# A minibinder against a Cucumis Bet v I/Major latex protein domain-containing protein

The binder covers a surface formed by the target's C-terminal helix, a short helical turn beside it and the neighbouring loops. Alanines and aromatic rings occupy much of this patch, with charged side chains around them. The target is a Bet v I/Major latex protein domain-containing protein from Cucumis, and the 86-residue minibinder meets it with its second and third helices.

Target sequence: MMESDSIEKKFKLKHSSAEKFYGFLRNDLGDLVKMFPDVYKTIEVVEGRTFSSGSVVHFQYHLGDQVVSEKWLIKVADDAKKCIVYEAVEGDMLNYYKMLRARVEAVNGRSNEIGESFAEWTVEFEKADENVPLPQTHLDLFVEMSKAVDAYCFSCSK

Starting binder sequence: SVEEIMREFRRALRELRRQMREARRRRGGDEEEEIDDLVDEFMAGMAKVYDAMEEQGFSPEEAREVFARMLAELFRALREAKREAQ

Predicted starting complex, target first:
């Protein structure tokens, strides 16, 4: 019944670069459990070997007031574009969304100077019924997490 | 020591929380931008703490671990402050 739709948020990488931010998501995503223990409880690759295209990752985390458990397929991990597309394939949110997909892209500015890079999260979705809210809480979490990753990557380059 | 660093950090974090509540109480229409600026300045201070630890001879691993702890507490405080405003 409901058509697919999307919401997005673009934000500046104030402390790191597109390469370092993307590198964290691509190689170090499991470290979110250590960085955000009040939010991320489990991040495990359950099919595949790494955070690469074709892998399925199990996330258990707080989403607003709820604890949710979900499996997300990494549909695309394009290192050249610094773009990752995740799609929910199992879990609590599929009771509310027939389709739920998250895309992130990190982009350098006109120069490779710190503070010139940005990232954008896009959440694509199809609601299961009209009463389902927009997935703003997912988008907000992704952006909040990303700002913390950006700041953490500052300490890694020192 | 790490305990002294975290104690001073938590004092500063309580002050940040107070400032965020005050900005939202005023409701000038630009309170979220004001809060973003406050958080940016707070993070700049955290970066200075990281640099000071390096100068004092903490290993990079120790300094990064303390920095990660500060980040975790900051973002928890931001989430709590947002909930309090609702």
């Amino acid at each position: 019944m409901m058509e697919s739709d999307s919401i997005e948020k673009k934000f500046k990488l104030k402390h790191s670069s597109a390469e370092k931010f993307y590198g964290f998501l691509r190689n170090d995503l499991g470290d979110l459990v250590k960085m955000f223990p009040d939010v991320y409880k489990t991040i495990e690759v359950v099919e595949g070997r790494t955070f690469s295209s074709g892998s399925v990752v199990h996330f258990q985390y707080h989403l607003g007031d709820q604890v949710v458990s979900e499996k997300w397929l990494i549909k695309v991990a394009d290192d050249a574009k610094k773009c990752i597309v995740y799609e929910a394939v199992e879990g609590d949110m599929l009771n509310y969304y027939k389709m739920l997909r998250a895309r992130v892209e990190a982009v350098n500015g006109r120069s490779n100077e710190i503070g010139e890079s940005f990232a954008e999260w896009t959440v694509e979705f199809e609601k299961a019924d009209e009463n389902v809210p927009l997935p703003q809480t997912h988008l907000d979490l992704f952006v909040e997490m990303s700002k913390a990753v950006d700041a953490y990557c500052f300490s890694c380059s020192k | 020591s790490v305990e002294e660093i975290m104690r001073e950090f938590r004092r500063a974090l309580r002050e940040l929380r107070r400032q965020m509540r005050e900005a939202r109480r005023r409701r000038g229409g630009d309170e979220e931008e004001e809060i973003d600026d406050l958080v940016d300045e707070f993070m700049a201070g955290m970066a200075k703490v990281y640099d000071a630890m390096e100068e004092q001879g903490f290993s990079p691993e120790e300094a990064r671990e303390v920095f990660a702890r500060m980040l975790a507490e900051l973002f928890r405080a931001l989430r709590e402050a947002k909930r309090e405003a609702q």

All structures and outcomes here are computed rather than measured, and real binding may differ from these predictions. Every change is made in the binder, and each trial is built on and compared with the running best.

## The third helix and its neighbours

The first trial combines p.Gly45Asn, p.Arg64Gln and p.Arg76Ser, and predicted affinity rises. Binder Arg64 rests against target Ser155; glutamine keeps that contact and adds a hydrogen bond to the serine's backbone. Binder Ser76 forms a hydrogen bond with target Asp38, against which the arginine only packed. Position 45 makes no lasting contact either way. Shorter polar side chains may suit these edges, although no single change can be credited. All three are carried forward.

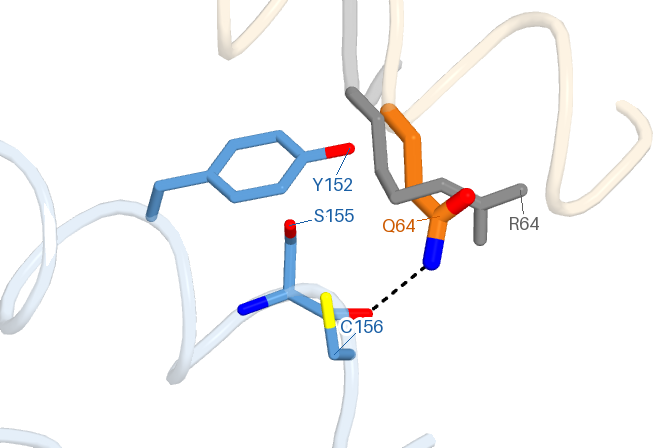
The p.Arg64Gln change, with the old side chain in gray, the new one in orange and target Tyr152, Ser155 and Cys156 in blue. Each close-up shows one of several predicted models, with close polar atoms joined by dashes; only those that persist from model to model count as bonds in the text.

Together, p.Tyr50Lys, p.Phe75Trp and p.Lys82Glu are predicted to weaken binding greatly, and are discarded. Binder Lys50 preserves the backbone hydrogen bond to target Ser155 but loses the ring's packing against Phe154 and Lys158. Binder Trp75 exchanges target Phe36 for Glu144, while position 82 stays out of contact. Lost aromatic packing is a plausible cause.

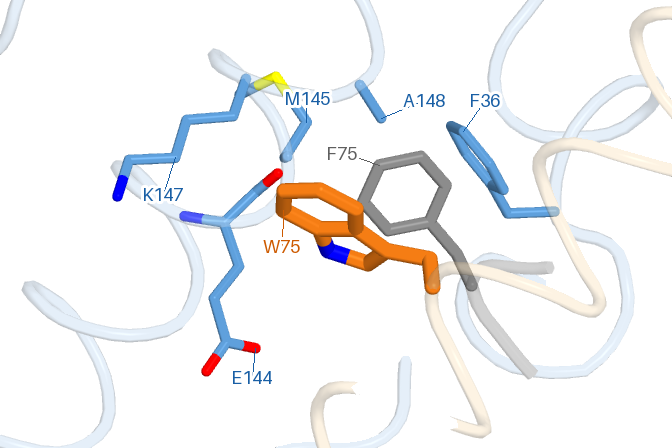
The p.Phe75Trp change among target Phe36, Glu144, Lys147 and Ala148.

With p.Ala72Pro, predicted affinity falls sharply, so alanine stays. Its methyl group fits against target Met35 and Pro37, whereas the proline variant cannot be placed reliably on the target. Proline lacks the backbone amide hydrogen that a helix needs, and probably distorts the third helix.

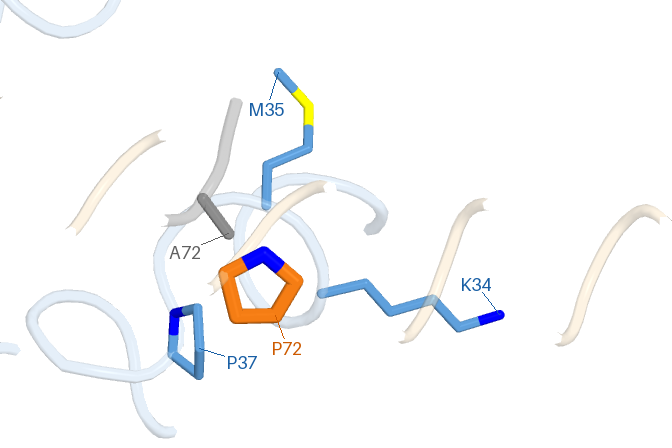
The p.Ala72Pro change beside target Lys34, Met35 and Pro37.

## Along the target's C-terminal helix

The change p.Met43Leu leaves predicted affinity about level and is not adopted. Both side chains lie against target His15 and Ala151, suggesting that either medium-sized hydrophobic residue can fill this space.

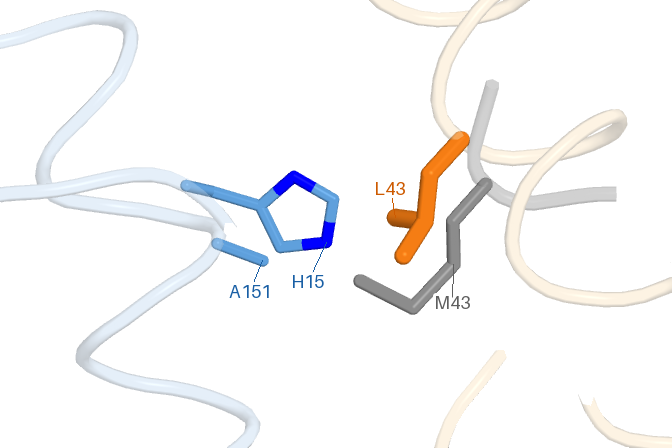
The p.Met43Leu change with target His15 and Ala151.

A trial of p.Ala47Ile, p.Phe75Met and p.Arg79Lys is predicted to weaken binding markedly, and the running best stands. Binder Ile47 adds contact with target His15, while Met75 trades target Lys147 for Glu144. Binder Lys79 turns toward target Asp38 and His62, giving up arginine's salt bridge to Glu144. Binder Lys82 takes over that bridge, apparently without making up for the wider rearrangement.

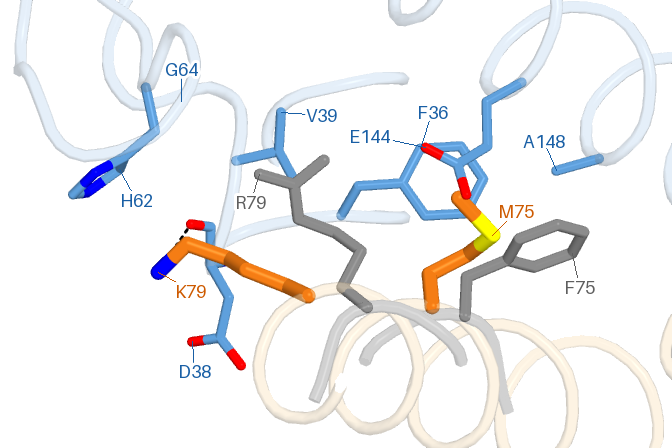
The p.Arg79Lys and p.Phe75Met changes with target Phe36, Asp38, His62, Glu144 and Ala148.

On its own, p.Leu71Ile is predicted to strengthen binding, and it joins the running best. Isoleucine retains leucine's contacts with target Ala151 and Tyr152 and also reaches Ala148. Elsewhere, binder Asp51 comes against target Phe154. Because the two side chains are isomers, the gain probably reflects shape: branching nearer the backbone may better fit the shallow surface made by the target's alanines.

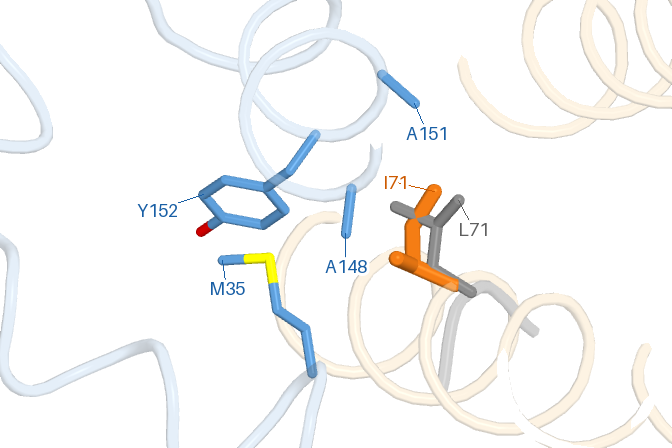
The p.Leu71Ile change among target Met35, Ala148, Ala151 and Tyr152.

After p.Pro60Lys, predicted affinity is essentially unchanged, and proline is retained. Proline has no stable partner on the target, whereas lysine donates a hydrogen bond to the backbone of target Ser155. Such a peripheral bond may be worth little when water can serve equally well.

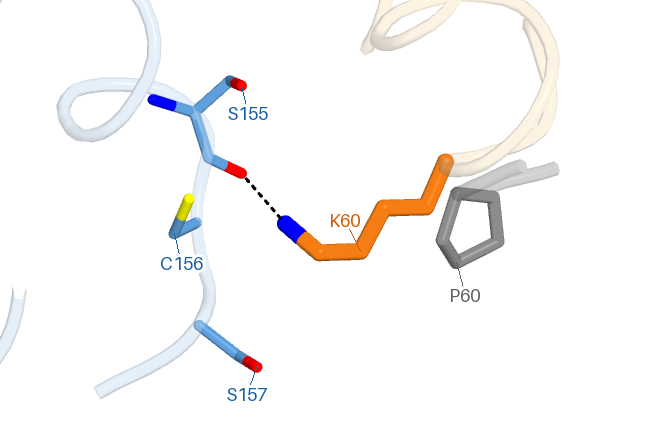
The p.Pro60Lys change near target Ser155, Cys156 and Ser157.

When p.Val39Ile, p.Phe67Met and p.Ala72Pro are combined, predicted affinity falls steeply, and none is kept. No dependable bound arrangement emerges, so new contacts cannot be read. Proline at binder position 72 had this effect alone and could account for it again.

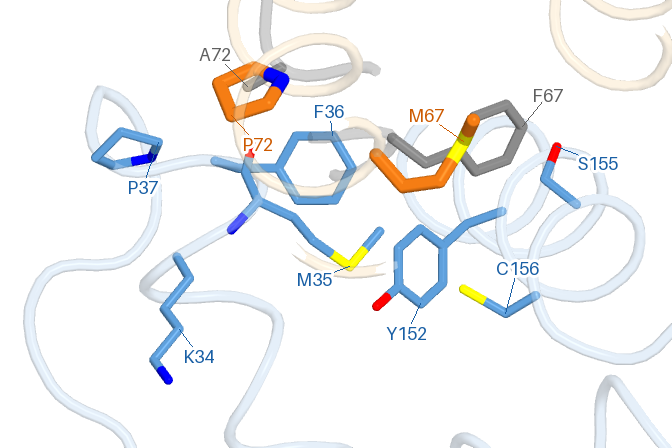
The p.Phe67Met and p.Ala72Pro changes with target Met35, Pro37, Tyr152 and Ser155.

The set p.Val39Ile, p.Ala47Val and p.Phe67Met is predicted to weaken binding substantially and is dropped. Binder position 39 remains off the interface, and Val47 adds contact with target His15. Binder Phe67 spans target Tyr152, Phe154 and Ser155; methionine keeps only Tyr152 of these and adds Ala151. Binder Met43 also loses its hold on target His15 and Ala151. Removal of the broad ring, crowding by valine, or both may be responsible.

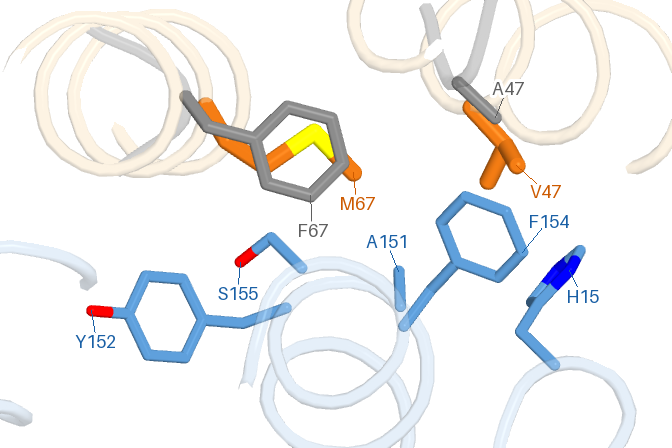
The p.Phe67Met and p.Ala47Val changes with target His15, Ala151, Tyr152, Phe154 and Ser155.

## Around target His15 and Met35

With p.Ala47Glu, predicted affinity rises, and glutamate enters the running best. Alanine touches only target Phe154. Glutamate keeps this packing and extends far enough to form a hydrogen bond with target His15, so engaging both residues is the likely benefit.

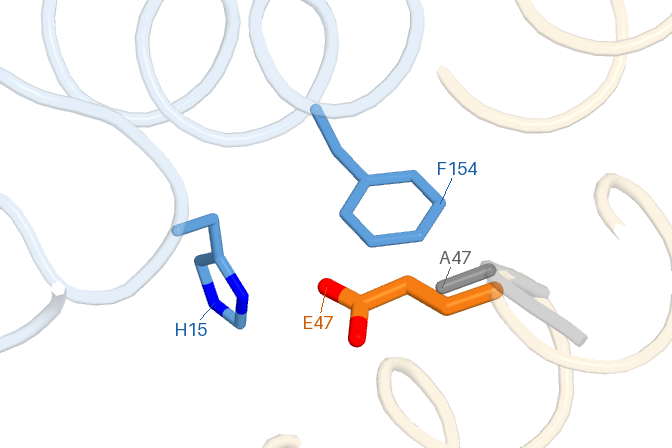
The p.Ala47Glu change beside target His15 and Phe154.

Repeated on this background, p.Pro60Lys makes no appreciable difference to predicted affinity and is left out. This time neither residue holds a contact with the target, which suggests that the earlier hydrogen bond is incidental.

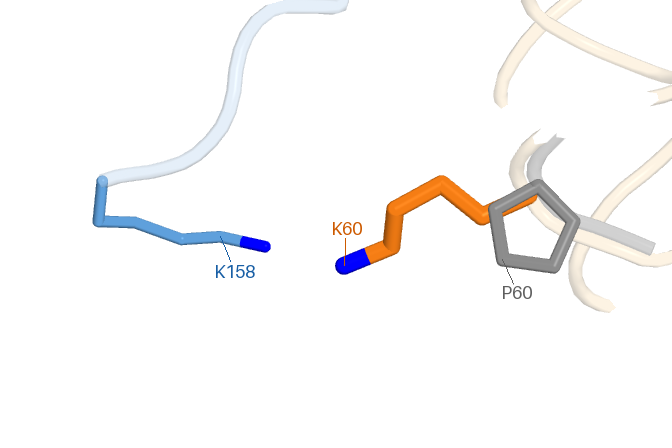
The p.Pro60Lys change with target Lys158.

The change p.Ala72Ile is predicted to weaken binding and is not retained. Isoleucine meets target Met35 and Pro37 just as alanine does. Although binder Phe75 gains target Ala151, binder Ile71 loses target Ala148 and binder Asp51 loses target Phe154. The extra bulk may prop the helix away from its closest fit.

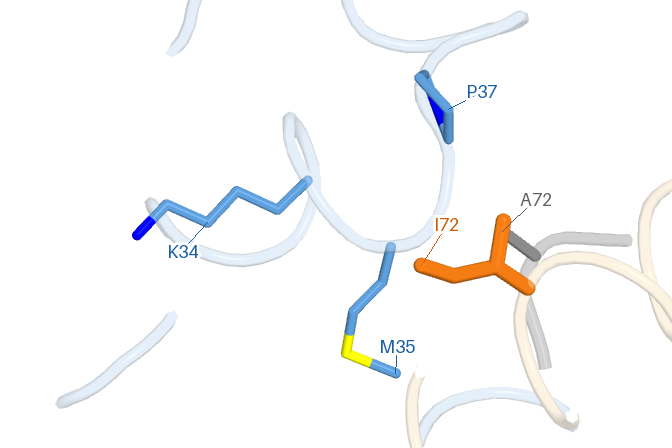
The p.Ala72Ile change beside target Lys34, Met35 and Pro37.

Under p.Glu47Met, predicted affinity holds roughly steady, so glutamate remains. Methionine replaces the hydrogen bond with packing across target His15, Ala151 and Phe154. A long, flexible side chain seems able to serve here through either polar or nonpolar contact.

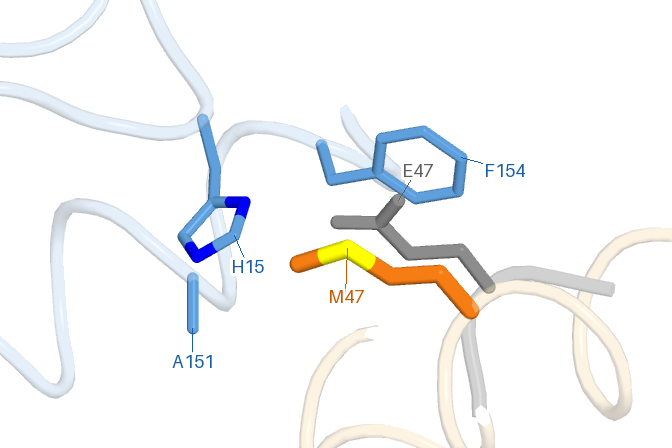
The p.Glu47Met change with target His15, Ala151 and Phe154.

## The margins of the interface

Introduced together, p.Met43Asn, p.Phe67Leu and p.Arg79Tyr are predicted to weaken binding severely, and are set aside. The binder shifts on the target. Its Asn43 loses methionine's contacts, and its Leu67 retains only target Phe154. Binder Tyr79 moves to target Thr137 and Leu141 and, being uncharged, cannot replace the salt bridge to target Glu144. Any of these losses could contribute.

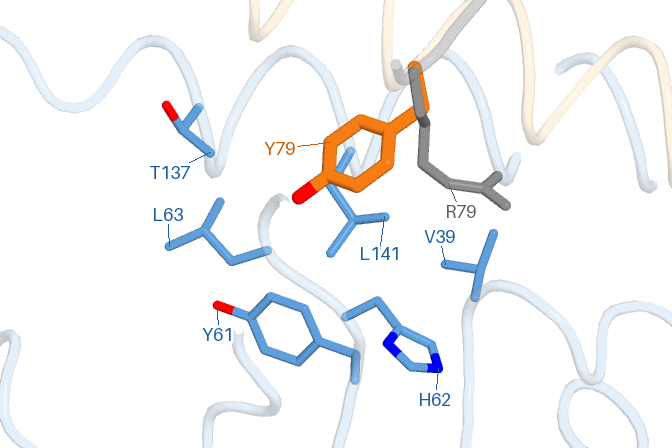
The p.Arg79Tyr change near target Val39, Thr137 and Leu141, with the old binder laid onto the new pose.

With p.Glu47Tyr, p.Gln64Tyr and p.Arg79Leu, predicted affinity falls far below that of the running best, which stands. The binder again shifts. Its Tyr47 still forms a hydrogen bond with target His15, but its Tyr64 loses the backbone bond to target Ser155. Binder Leu79 touches target Val39, Leu141 and Glu144 without pairing charges. The missing polar links may matter, though the changes cannot be separated.

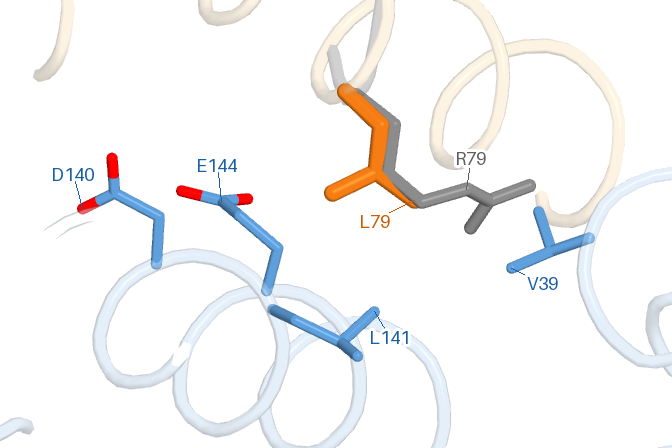
The p.Arg79Leu change near target Val39, Leu141 and Glu144, with the old binder superimposed on the new pose.

By itself, p.Glu47Pro is predicted to weaken binding, and glutamate is kept. Proline maintains contact with target Phe154 but no longer engages His15, and it may also strain the binder's second helix.

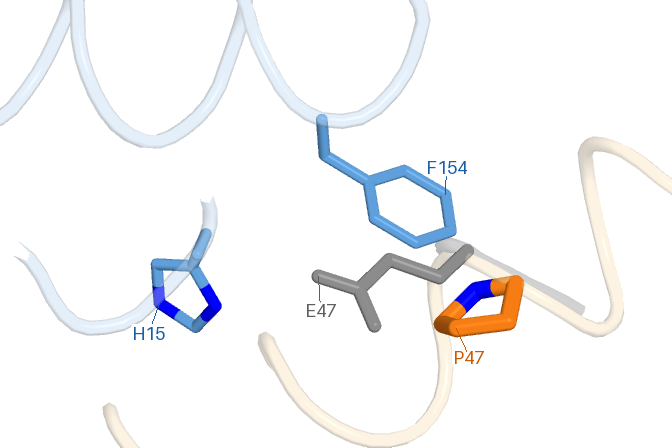
The p.Glu47Pro change beside target His15 and Phe154.

Following p.Asp36Ser, predicted affinity is much the same, and the change is not taken up. Binder Asp36 has no persistent contact and serine only grazes target Lys14, so there seems little to gain or lose.

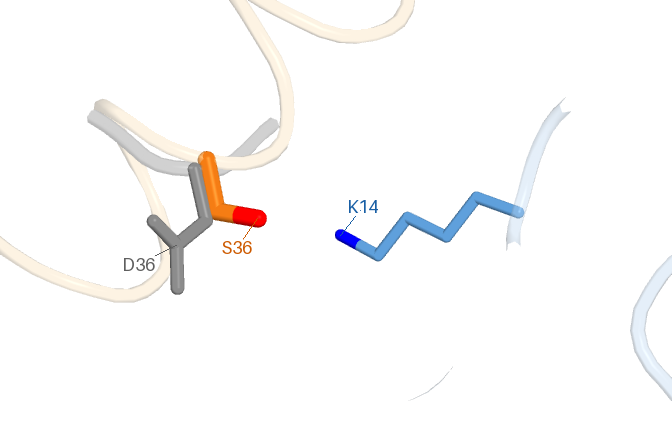
The p.Asp36Ser change near target Lys14.

For the combination p.Glu47Gln, p.Ala68Val and p.Ser76Val, predicted affinity falls, and the running best is unchanged. Binder Gln47 preserves glutamate's contacts. Binder Val68 adds target Met35 to its contact with Tyr152, while neighbouring binder Phe67 loses that tyrosine. Binder Val76 lays a nonpolar group against target Asp38 in place of a hydrogen bond. Crowding near the tyrosine or loss of this bond could explain the decline.

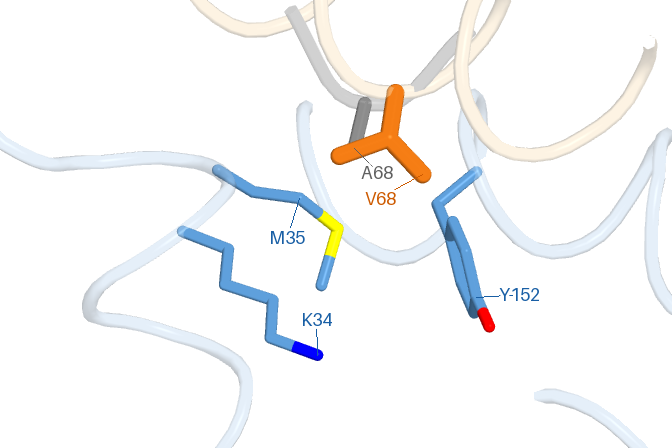
The p.Ala68Val change with target Lys34, Met35 and Tyr152.

## The interface as a whole

The overall best design carries p.Gly45Asn, p.Ala47Glu, p.Arg64Gln, p.Leu71Ile and p.Arg76Ser. It is predicted to bind much more strongly than the starting design, and its interface is modelled with confidence.

Final binder sequence: SVEEIMREFRRALRELRRQMREARRRRGGDEEEEIDDLVDEFMANMEKVYDAMEEQGFSPEEAQEVFARMIAELFSALREAKREAQ

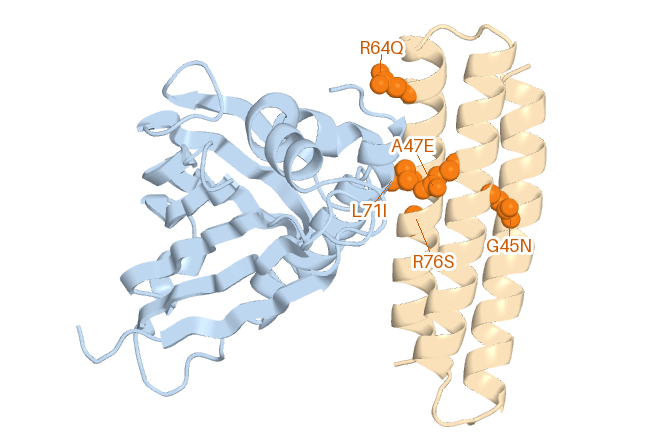
The whole final complex, with the target in pale blue, the binder in pale orange and side chains that differ from the start as orange spheres.

The predictions favor a closely fitted hydrophobic centre on the binder's third helix. Isoleucine is preferred to leucine at position 71, over target Ala148, Ala151 and Tyr152, and a small alanine suits position 72, against target Met35 and Pro37. Binder Phe67 and Phe75 reach the target's aromatic residues and appear worth keeping, as does Ala68, although each was replaced only alongside other changes. On the second helix, methionine or leucine serves at position 43, and position 47 favors a long, flexible residue, glutamate or methionine, that spans target His15 and Phe154.

Around this centre, the favored design pairs polar groups: binder Asp40 with target Lys14, binder Tyr50 and Gln64 with the backbone of target Ser155, binder Ser76 with target Asp38, and binder Arg79 with target Glu144. Their individual contributions remain unresolved, while the changes tried at binder positions 36 and 60 offer no clear gain. The predictions argue most directly against proline at binder positions 47 and 72 and added bulk at 72, and more tentatively against giving up the aromatic contacts or the arginine salt bridge.